Side-chain preferences of a minibinder against a SUKH-3 immunity protein

The starting design is a 68-residue helical minibinder that lays its second helix across the SUKH-3 immunity protein of Thermomonospora echinospora, with its first helix reaching in alongside. All structures and binding outcomes described here are computed predictions, not measurements.

Target sequence: MCSTRPKAVPLMPGRSPQDRERRVSLHGVDPCEEYLCELRSPLRTLGCPAELVRPEPGALVLRVSYPDRPLDSEDVVCAWTEGEWWFTWIGGHIIGPAEDLGGVAIAIYRTLRDGQVPS

Starting binder sequence: QLFFIPAEELGEAEESILRRLRRFRRRNRNQPRGSPSYQRRARLLAQYQYNRYGVPESVVIYYYYKYA

Backbone model:
């Protein structure tokens, strides 16, 4: 049932805690892509359809339609900030922590509804 | 910008602020409150509370620094 102590953990080649906490782009799925993908469901529930779009190489955004204005949209990205993944608007303005998908979806919905997306 | 929060959302917003304040203190228990990193993290969380509930940032920051 309970496992013994994990295998010995030798020195890691990492140089700083920030390097250790960044996404591992060389070996696996981009955490930003996963977070953005998962944000679609709660946004859709709130009336804000969203799709993943790659407008440029290396740039992944979630394009979120305004409620009741499907031809208008705003782009959301996911970025590593202060030791955590956060969603932000395309200009870097903070939305909320990626771990709280439901709350972030509400924040996005309110911001779009109220026309408050920062430029 | 709205100058008030609906009454039912105000209680939920306060509970959310207090819950996240406890989590923030736990995660940052080894960080000096005057450090730039601590202050940046507190402002990020305050921005989120504004985005989610419409609570003014100054109110959330006051809670985070005075009563944490």
């Amino acid at each position: 049932m309970c496992s013994t102590r994990p295998k010995a953990v030798p020195l890691m080649p990492g140089r700083s805690p920030q390097d250790r906490e960044r996404r591992v782009s060389l070996h696996g799925v981009d955490p930003c892509e996963e977070y953005l993908c998962e944000l679609r469901s709660p946004l859709r529930t709130l009336g804000c359809p969203a799709e993943l779009v790659r407008p440029e190489p290396g740039a992944l955004v979630l394009r979120v339609s305004y409620p009741d204005r499907p031809l208008d949209s705003e782009d959301v990205v996911c970025a590593w900030t202060e030791g955590e993944w956060w969603f932000t608007w395309i200009g870097g303005h903070i939305i909320g922590p990626a771990e709280d998908l439901g709350g972030v979806a509400i924040a996005i919905y309110r911001t779009l509804r109220d026309g408050q997306v920062p430029s | 910008q709205l100058f008030f929060i609906p009454a039912e959302e105000l209680g939920e917003a306060e509970e959310s602020i207090l819950r996240r304040l406890r989590r923030f203190r736990r995660r940052n228990r080894n960080q000096p409150r005057g450090s730039p990193s601590y202050q940046r993290r507190a402002r990020l969380l305050a921005q989120y509370q504004y985005n989610r509930y419409g609570v003014p940032e100054s109110v959330v920051i006051y809670y985070y620094y005075k009563y944490a």

From the binder's first helix, Arg20, Arg23 and Arg27 form salt bridges with the target's Asp100, Glu99 and Glu84, respectively. On the second, Ser37, Arg40 and Arg41 gather around the target's Glu82, Leu44 rests on its Trp86 and Ile94, and Tyr48 covers its Gly96, Pro97, Gly103 and Val104. The binder's Asn51 hydrogen-bonds to the target backbone at Ile94 and Ile95, and the backbone of Arg52 and Tyr53 meets the target's Arg110. Throughout, residues numbered above 68 belong to the target and the rest to the binder. Each design is made from, and compared with, the best so far, called the template.

The first design combines E9D, R20Y, R27Q and L44Q, and is predicted to be harmful to binding. Tyr20 leans on the target's Pro97 instead of pairing with Asp100, and Gln27 loses the salt bridge to Glu84. Gln44 still reaches Trp86 and Ile94, but brings a polar amide to a greasy surface. Position 9 has no steady contact either way. Lost charge pairs and poorer packing could both contribute.

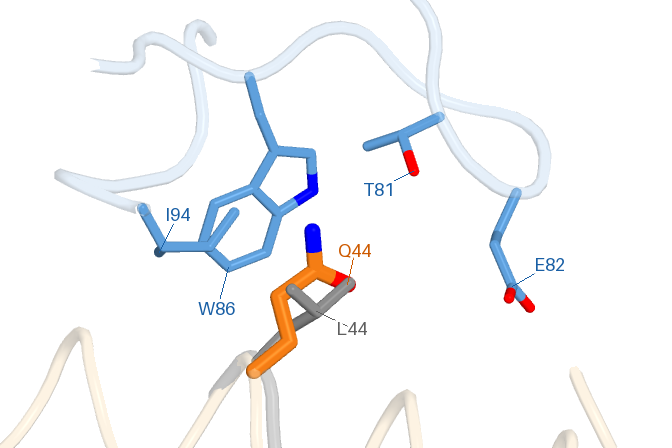
L44Q beside the target's Thr81, Glu82, Trp86 and Ile94, with the old side chain gray, the new one orange and target residues blue, as in all close-ups. Only one of the repeated predictions is pictured each time, with dashes for its possible hydrogen bonds; the text goes by what most predictions agree on, which may be fewer bonds.

The pair L44M and A68V is predicted to be helpful. Met44 keeps the leucine's contacts with the target's Glu82, Trp86 and Ile94 and extends to Thr81, as a longer, flexible, nonpolar side chain can. Elsewhere, Asn51 gains packing against the target's Ala107. Position 68 stays clear of the interface, so methionine is the likelier cause, although it is not tested alone. This design becomes the template.

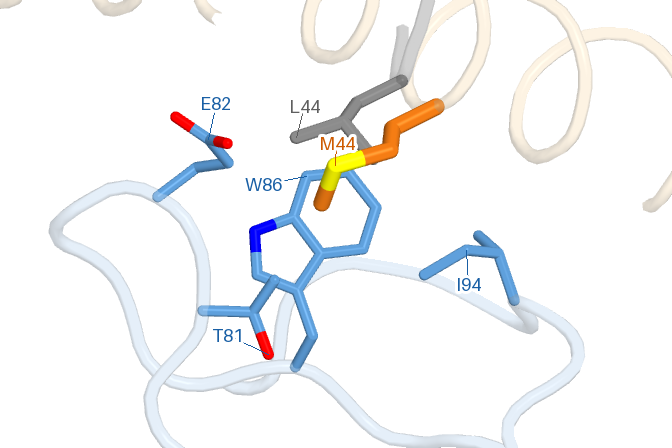
L44M with the target's Thr81, Glu82, Trp86 and Ile94.

With M44D and R52E, the change is predicted to be very harmful, and no reliable binding pose emerges. In the template, Met44 covers a largely hydrophobic patch, while Arg52 pairs with the target's Asp100 and lies over Gly103 and Ile106. The swaps would bury one carboxylate and set another near Asp100, either of which could be costly.

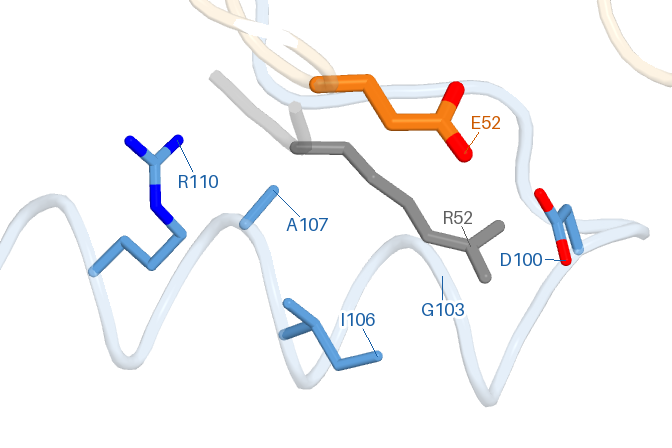
R52E laid onto the template's pose, near the target's Asp100, Gly103, Ile106 and Arg110.

Swapping in R41K and R52Y is also predicted to be very harmful. The model cannot place this binder with confidence, so only the old contacts offer clues. Arg41 forms a salt bridge and a backbone hydrogen bond with the target's Glu82. Lysine preserves that positive charge, whereas tyrosine at 52 replaces the partner of Asp100 with a bulky neutral ring, making it the stronger suspect.

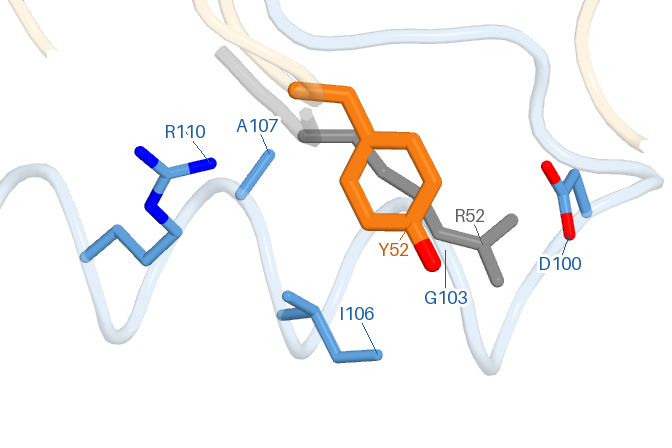
R52Y with the target's Asp100, Gly103, Ile106 and Arg110.

The next design, carrying R27F and R40Q, is predicted to be harmful. Phe27 still lies against the target's Glu84 but cannot repeat the arginine's hydrogen bond to the Gly83 backbone. Gln40 stays on Glu82 without a salt bridge. Removing positive charge from this acidic edge plausibly explains the decline.

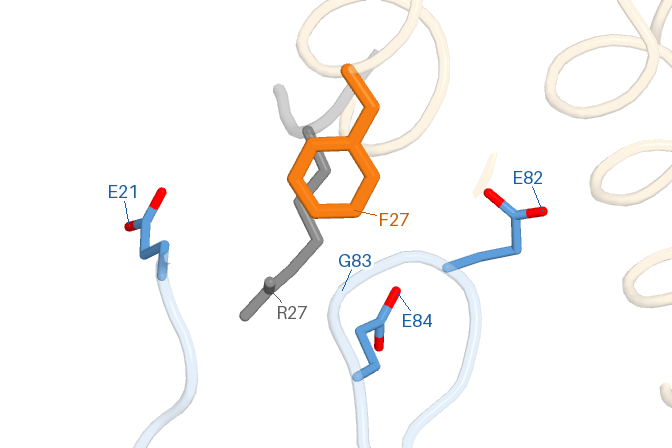
R27F beside the target's Glu82, Gly83 and Glu84.

Together, N51W and Y53D are predicted to be strongly harmful. The small amide of Asn51 hydrogen-bonds to the target backbone at Ile94 and Ile95, whereas tryptophan only grazes the area and loses those bonds. Asp53 gains a backbone hydrogen bond to Arg110, while the binder's Arg20 loses a salt bridge to Glu99. The loss of the asparagine's close polar fit seems the likeliest cause.

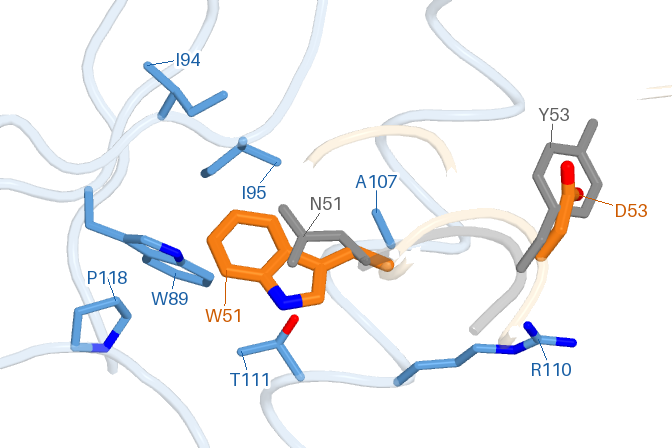
N51W and Y53D near the target's Ile94, Ile95, Ala107 and Arg110.

The single swap G54I is predicted to be harmful. Isoleucine packs against the target's Arg110, which glycine only brushes, but Asn51 loses its packing on Ala107, and Arg23 and Arg41 also give up contacts. Gly54 sits in a loop just after the second helix, where a branched side chain may restrict the backbone and shift the binder.

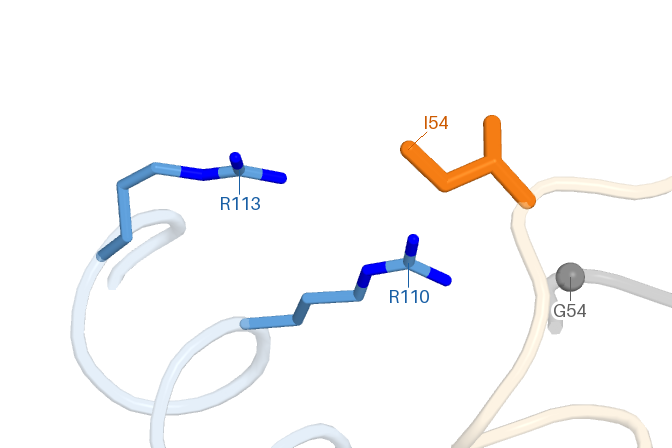
G54I with the target's Arg110 and Arg113.

A design bearing R23A, F24D, L45M and G54P is predicted to be severely harmful, leaving no dependable pose. In the template, Arg23 pairs with the target's Glu99, Phe24 rests on Trp86, and Leu45 and Gly54 make only glancing contact. Aspartate would add negative charge near Glu84, and proline could distort the loop, but the effects cannot be separated.

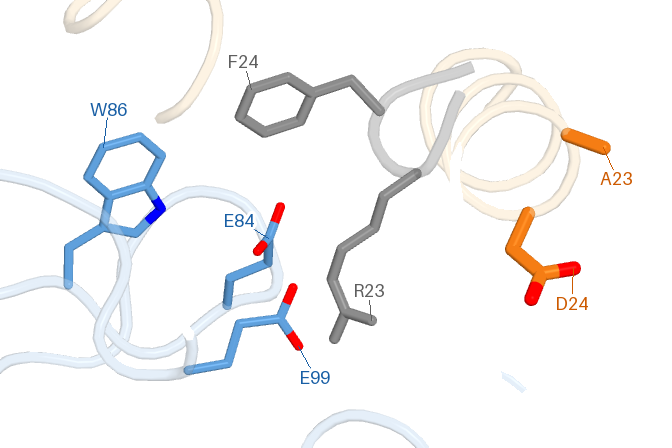
F24D and R23A laid onto the template's pose, with the target's Glu84, Trp86 and Glu99.

R23A combined with F24K is predicted to be harmless, leaving binding about level, and the template is kept. Ala23 abandons the target's Glu99, while Lys24 trades packing on Trp86 for a salt bridge with Glu84. One charge pair may offset the other. R23A by itself is therefore unlikely to explain the preceding collapse.

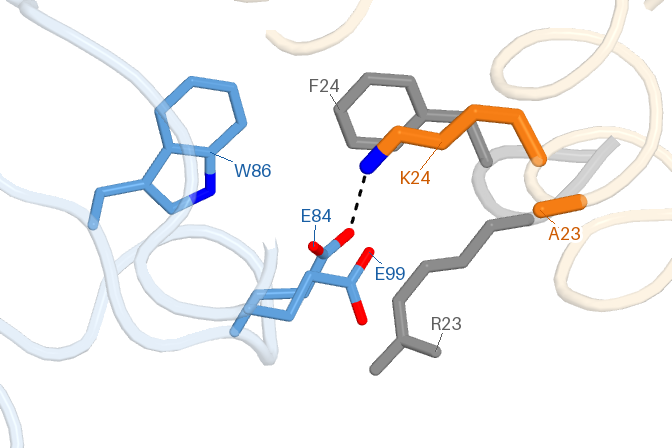
F24K and R23A with the target's Glu84, Trp86 and Glu99.

For S37A with M44Y, the swaps are predicted to be very harmful, and the binder finds no convincing placement. Alanine cannot make the serine's hydrogen bond to the target's Glu82. Tyrosine puts a broad, rigid ring where methionine bends among Thr81, Trp86 and Ile94, and it may simply not fit.

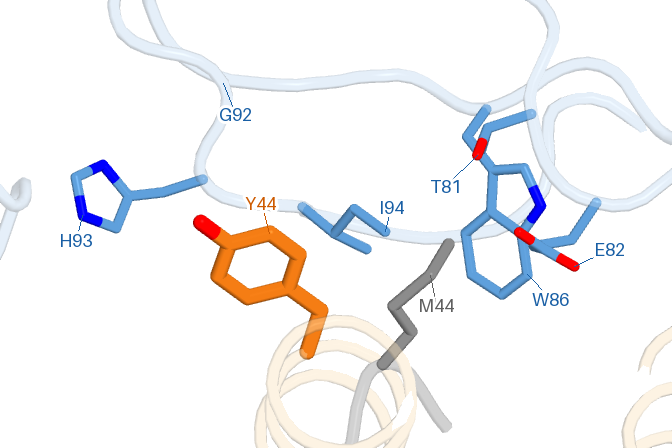
M44Y among the target's Thr81, Glu82, Trp86 and Ile94.

Making R27K, R40Y, Y48I and R52S at once is predicted to be highly harmful, again without a trustworthy pose. The ring of Tyr48 lies on the target's Gly96, Pro97, Gly103 and Val104, a surface that glycines leave open, and its hydroxyl can bond to Asp100. Isoleucine offers neither a flat face nor a hydroxyl. The arginines that pair with Glu82 and Asp100 are removed too, so blame cannot be assigned.

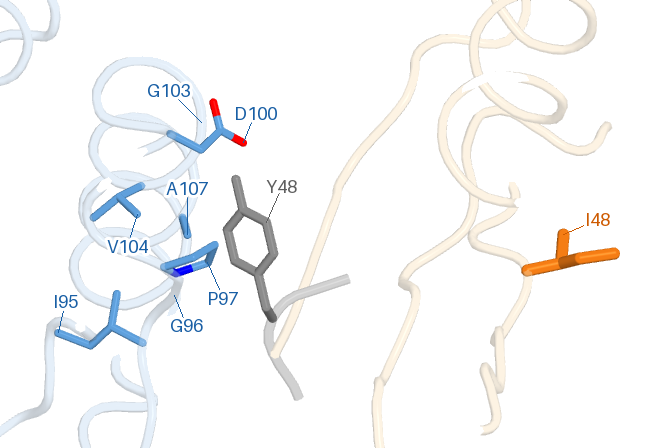
Y48I laid onto the template's pose, with the target's Gly96, Pro97, Asp100, Gly103 and Val104.

On its own, R41K is predicted to be helpful. Lys41 still packs on the target's Glu82 but lacks the arginine's salt bridge and backbone hydrogen bond, and some packing disappears elsewhere, so the contacts do not explain the gain. The result does point to R52Y as the trouble in their earlier pairing. The lysine design is the new template.

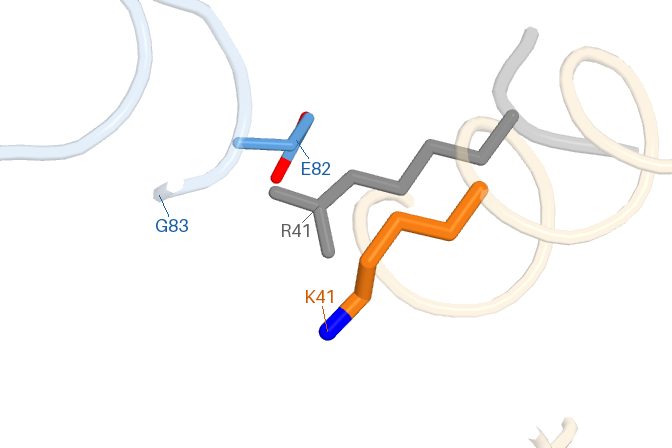
R41K beside the target's Glu82 and Gly83.

The combination of K41R, L45I, R52L and Y53T is predicted to be harmful. Arg41 undoes the last gain, although it reaches the target's Glu84. Leu52 packs on Gly103 and Ile106 but cannot pair with Asp100, and Asn51 loses its bond to the Ile95 backbone. Ile45 settles against Trp86, while Thr53 remains peripheral. The added packing apparently fails to make up for the losses.

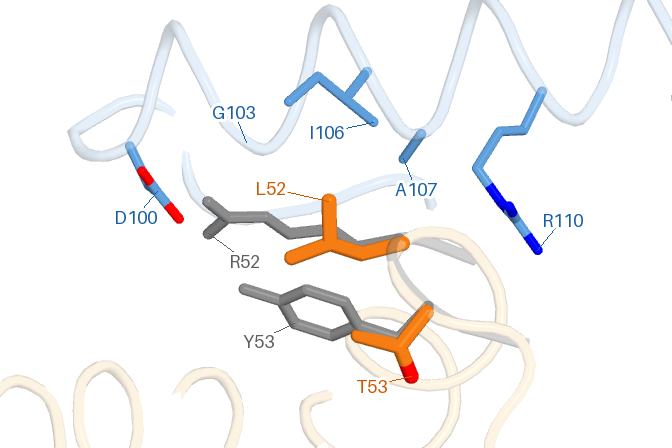
R52L and Y53T with the target's Asp100, Gly103, Ile106 and Arg110.

R23N, made alone, is predicted to be harmful. The short, neutral asparagine loses the salt bridge to the target's Glu99, and the binder's Arg27 lets go of Glu84. This fits the idea that Lys24 compensated when Arg23 was replaced by alanine.

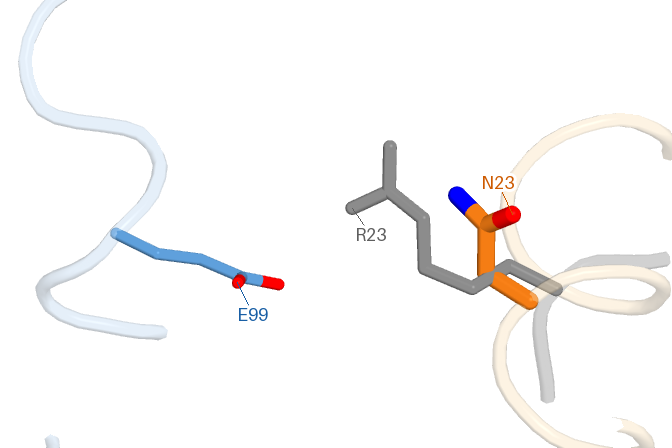
R23N with the target's Glu99.

The swaps L45V and Y53F are predicted to be very harmful, with no credible pose. Leu45 only skims the target's Trp86, and Tyr53 its Arg110, so the contacts give little explanation. Valine is less favorable in helices than leucine and might unsettle the helix that carries most of the interface.

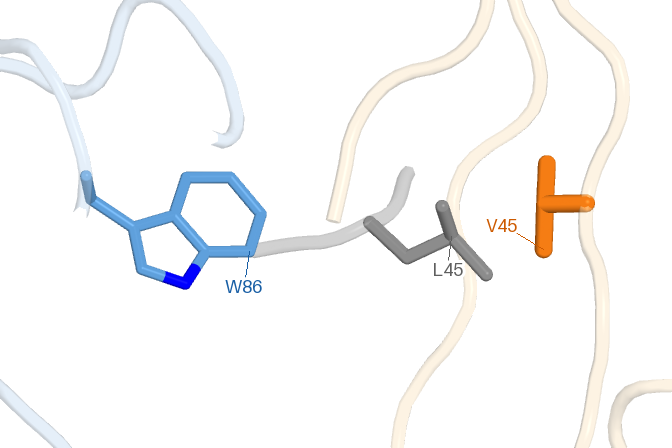
L45V laid onto the template's pose, beside the target's Trp86.

By itself, R52D is predicted to be severely harmful, and the model settles on no firm pose. Arg52 pairs with the target's Asp100 and covers Gly103, whereas aspartate is short and would probably repel Asp100. Since neutral leucine retains a pose and tyrosine does not, shape seems to matter here alongside charge.

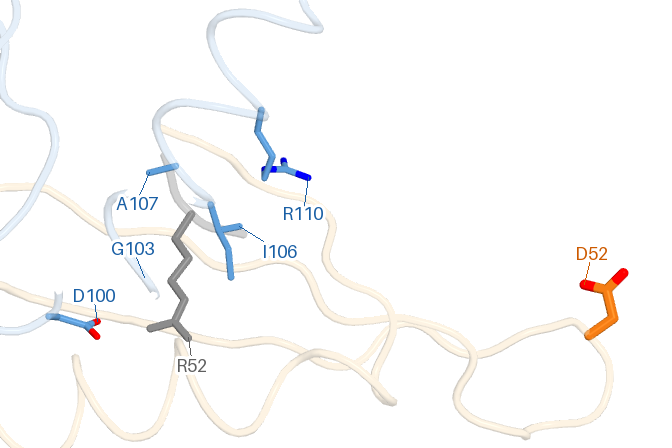
R52D laid onto the template's pose, near the target's Asp100, Gly103, Ile106 and Arg110.

A design with R20Q, A42L, Y53F and V59T is predicted to be helpful. Gln20 replaces salt bridges to the target's Glu99 and Asp100 with a hydrogen bond to Asp100, while Tyr48 gains packing on Asp100 and a hydrogen bond to the Val104 backbone. The smaller glutamine may let that ring settle, but no swap is isolated. Leu42 and Thr59 make no steady target contact, and Phe53 only brushes Arg110. Its acceptance here casts suspicion on L45V in the earlier pair. All four swaps are retained.

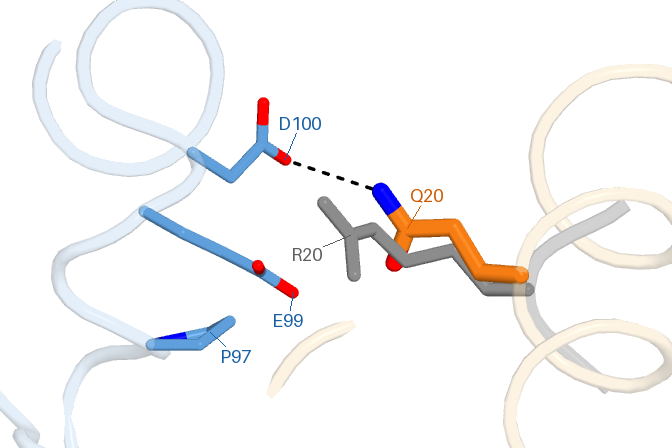
R20Q with the target's Pro97, Glu99 and Asp100.

This last design is the best overall. It carries R20Q, R41K, A42L, L44M, Y53F, V59T and A68V, has a confidently modelled interface, and is predicted to bind far better than the starting design.

Final binder sequence: QLFFIPAEELGEAEESILRQLRRFRRRNRNQPRGSPSYQRKLRMLAQYQYNRFGVPESTVIYYYYKYV

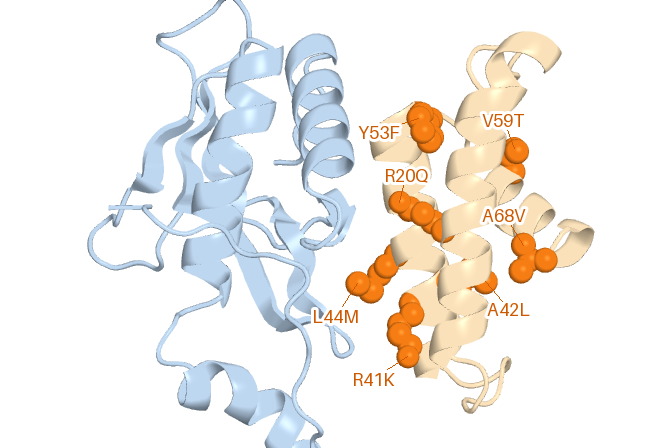
The final complex, with the target pale blue, the binder pale orange and side chains that differ from the start as orange spheres.

The predictions favor a binder whose second helix supplies a flexible nonpolar residue at 44, best of all methionine among those tried, for the target's Thr81, Trp86 and Ile94. They also favor keeping Tyr48 over the glycine-rich surface and Asn51 against the backbone of Ile94 and Ile95, though neither is varied alone. Arginine is preferred at 52, even though its final contact is just packing on Gly103. Around this core, the acidic rim suits Ser37, Arg40 and Lys41 at Glu82, and Arg23 and Arg27, which both end up paired with Glu99. A neutral hydrogen-bonding glutamine can serve at 20. The predictions argue against acidic residues at 44 or 52, large rings at 44, 51 or 52, valine at 45 and replacement of Gly54, with the firmest evidence coming from the single swaps at 52 and 54.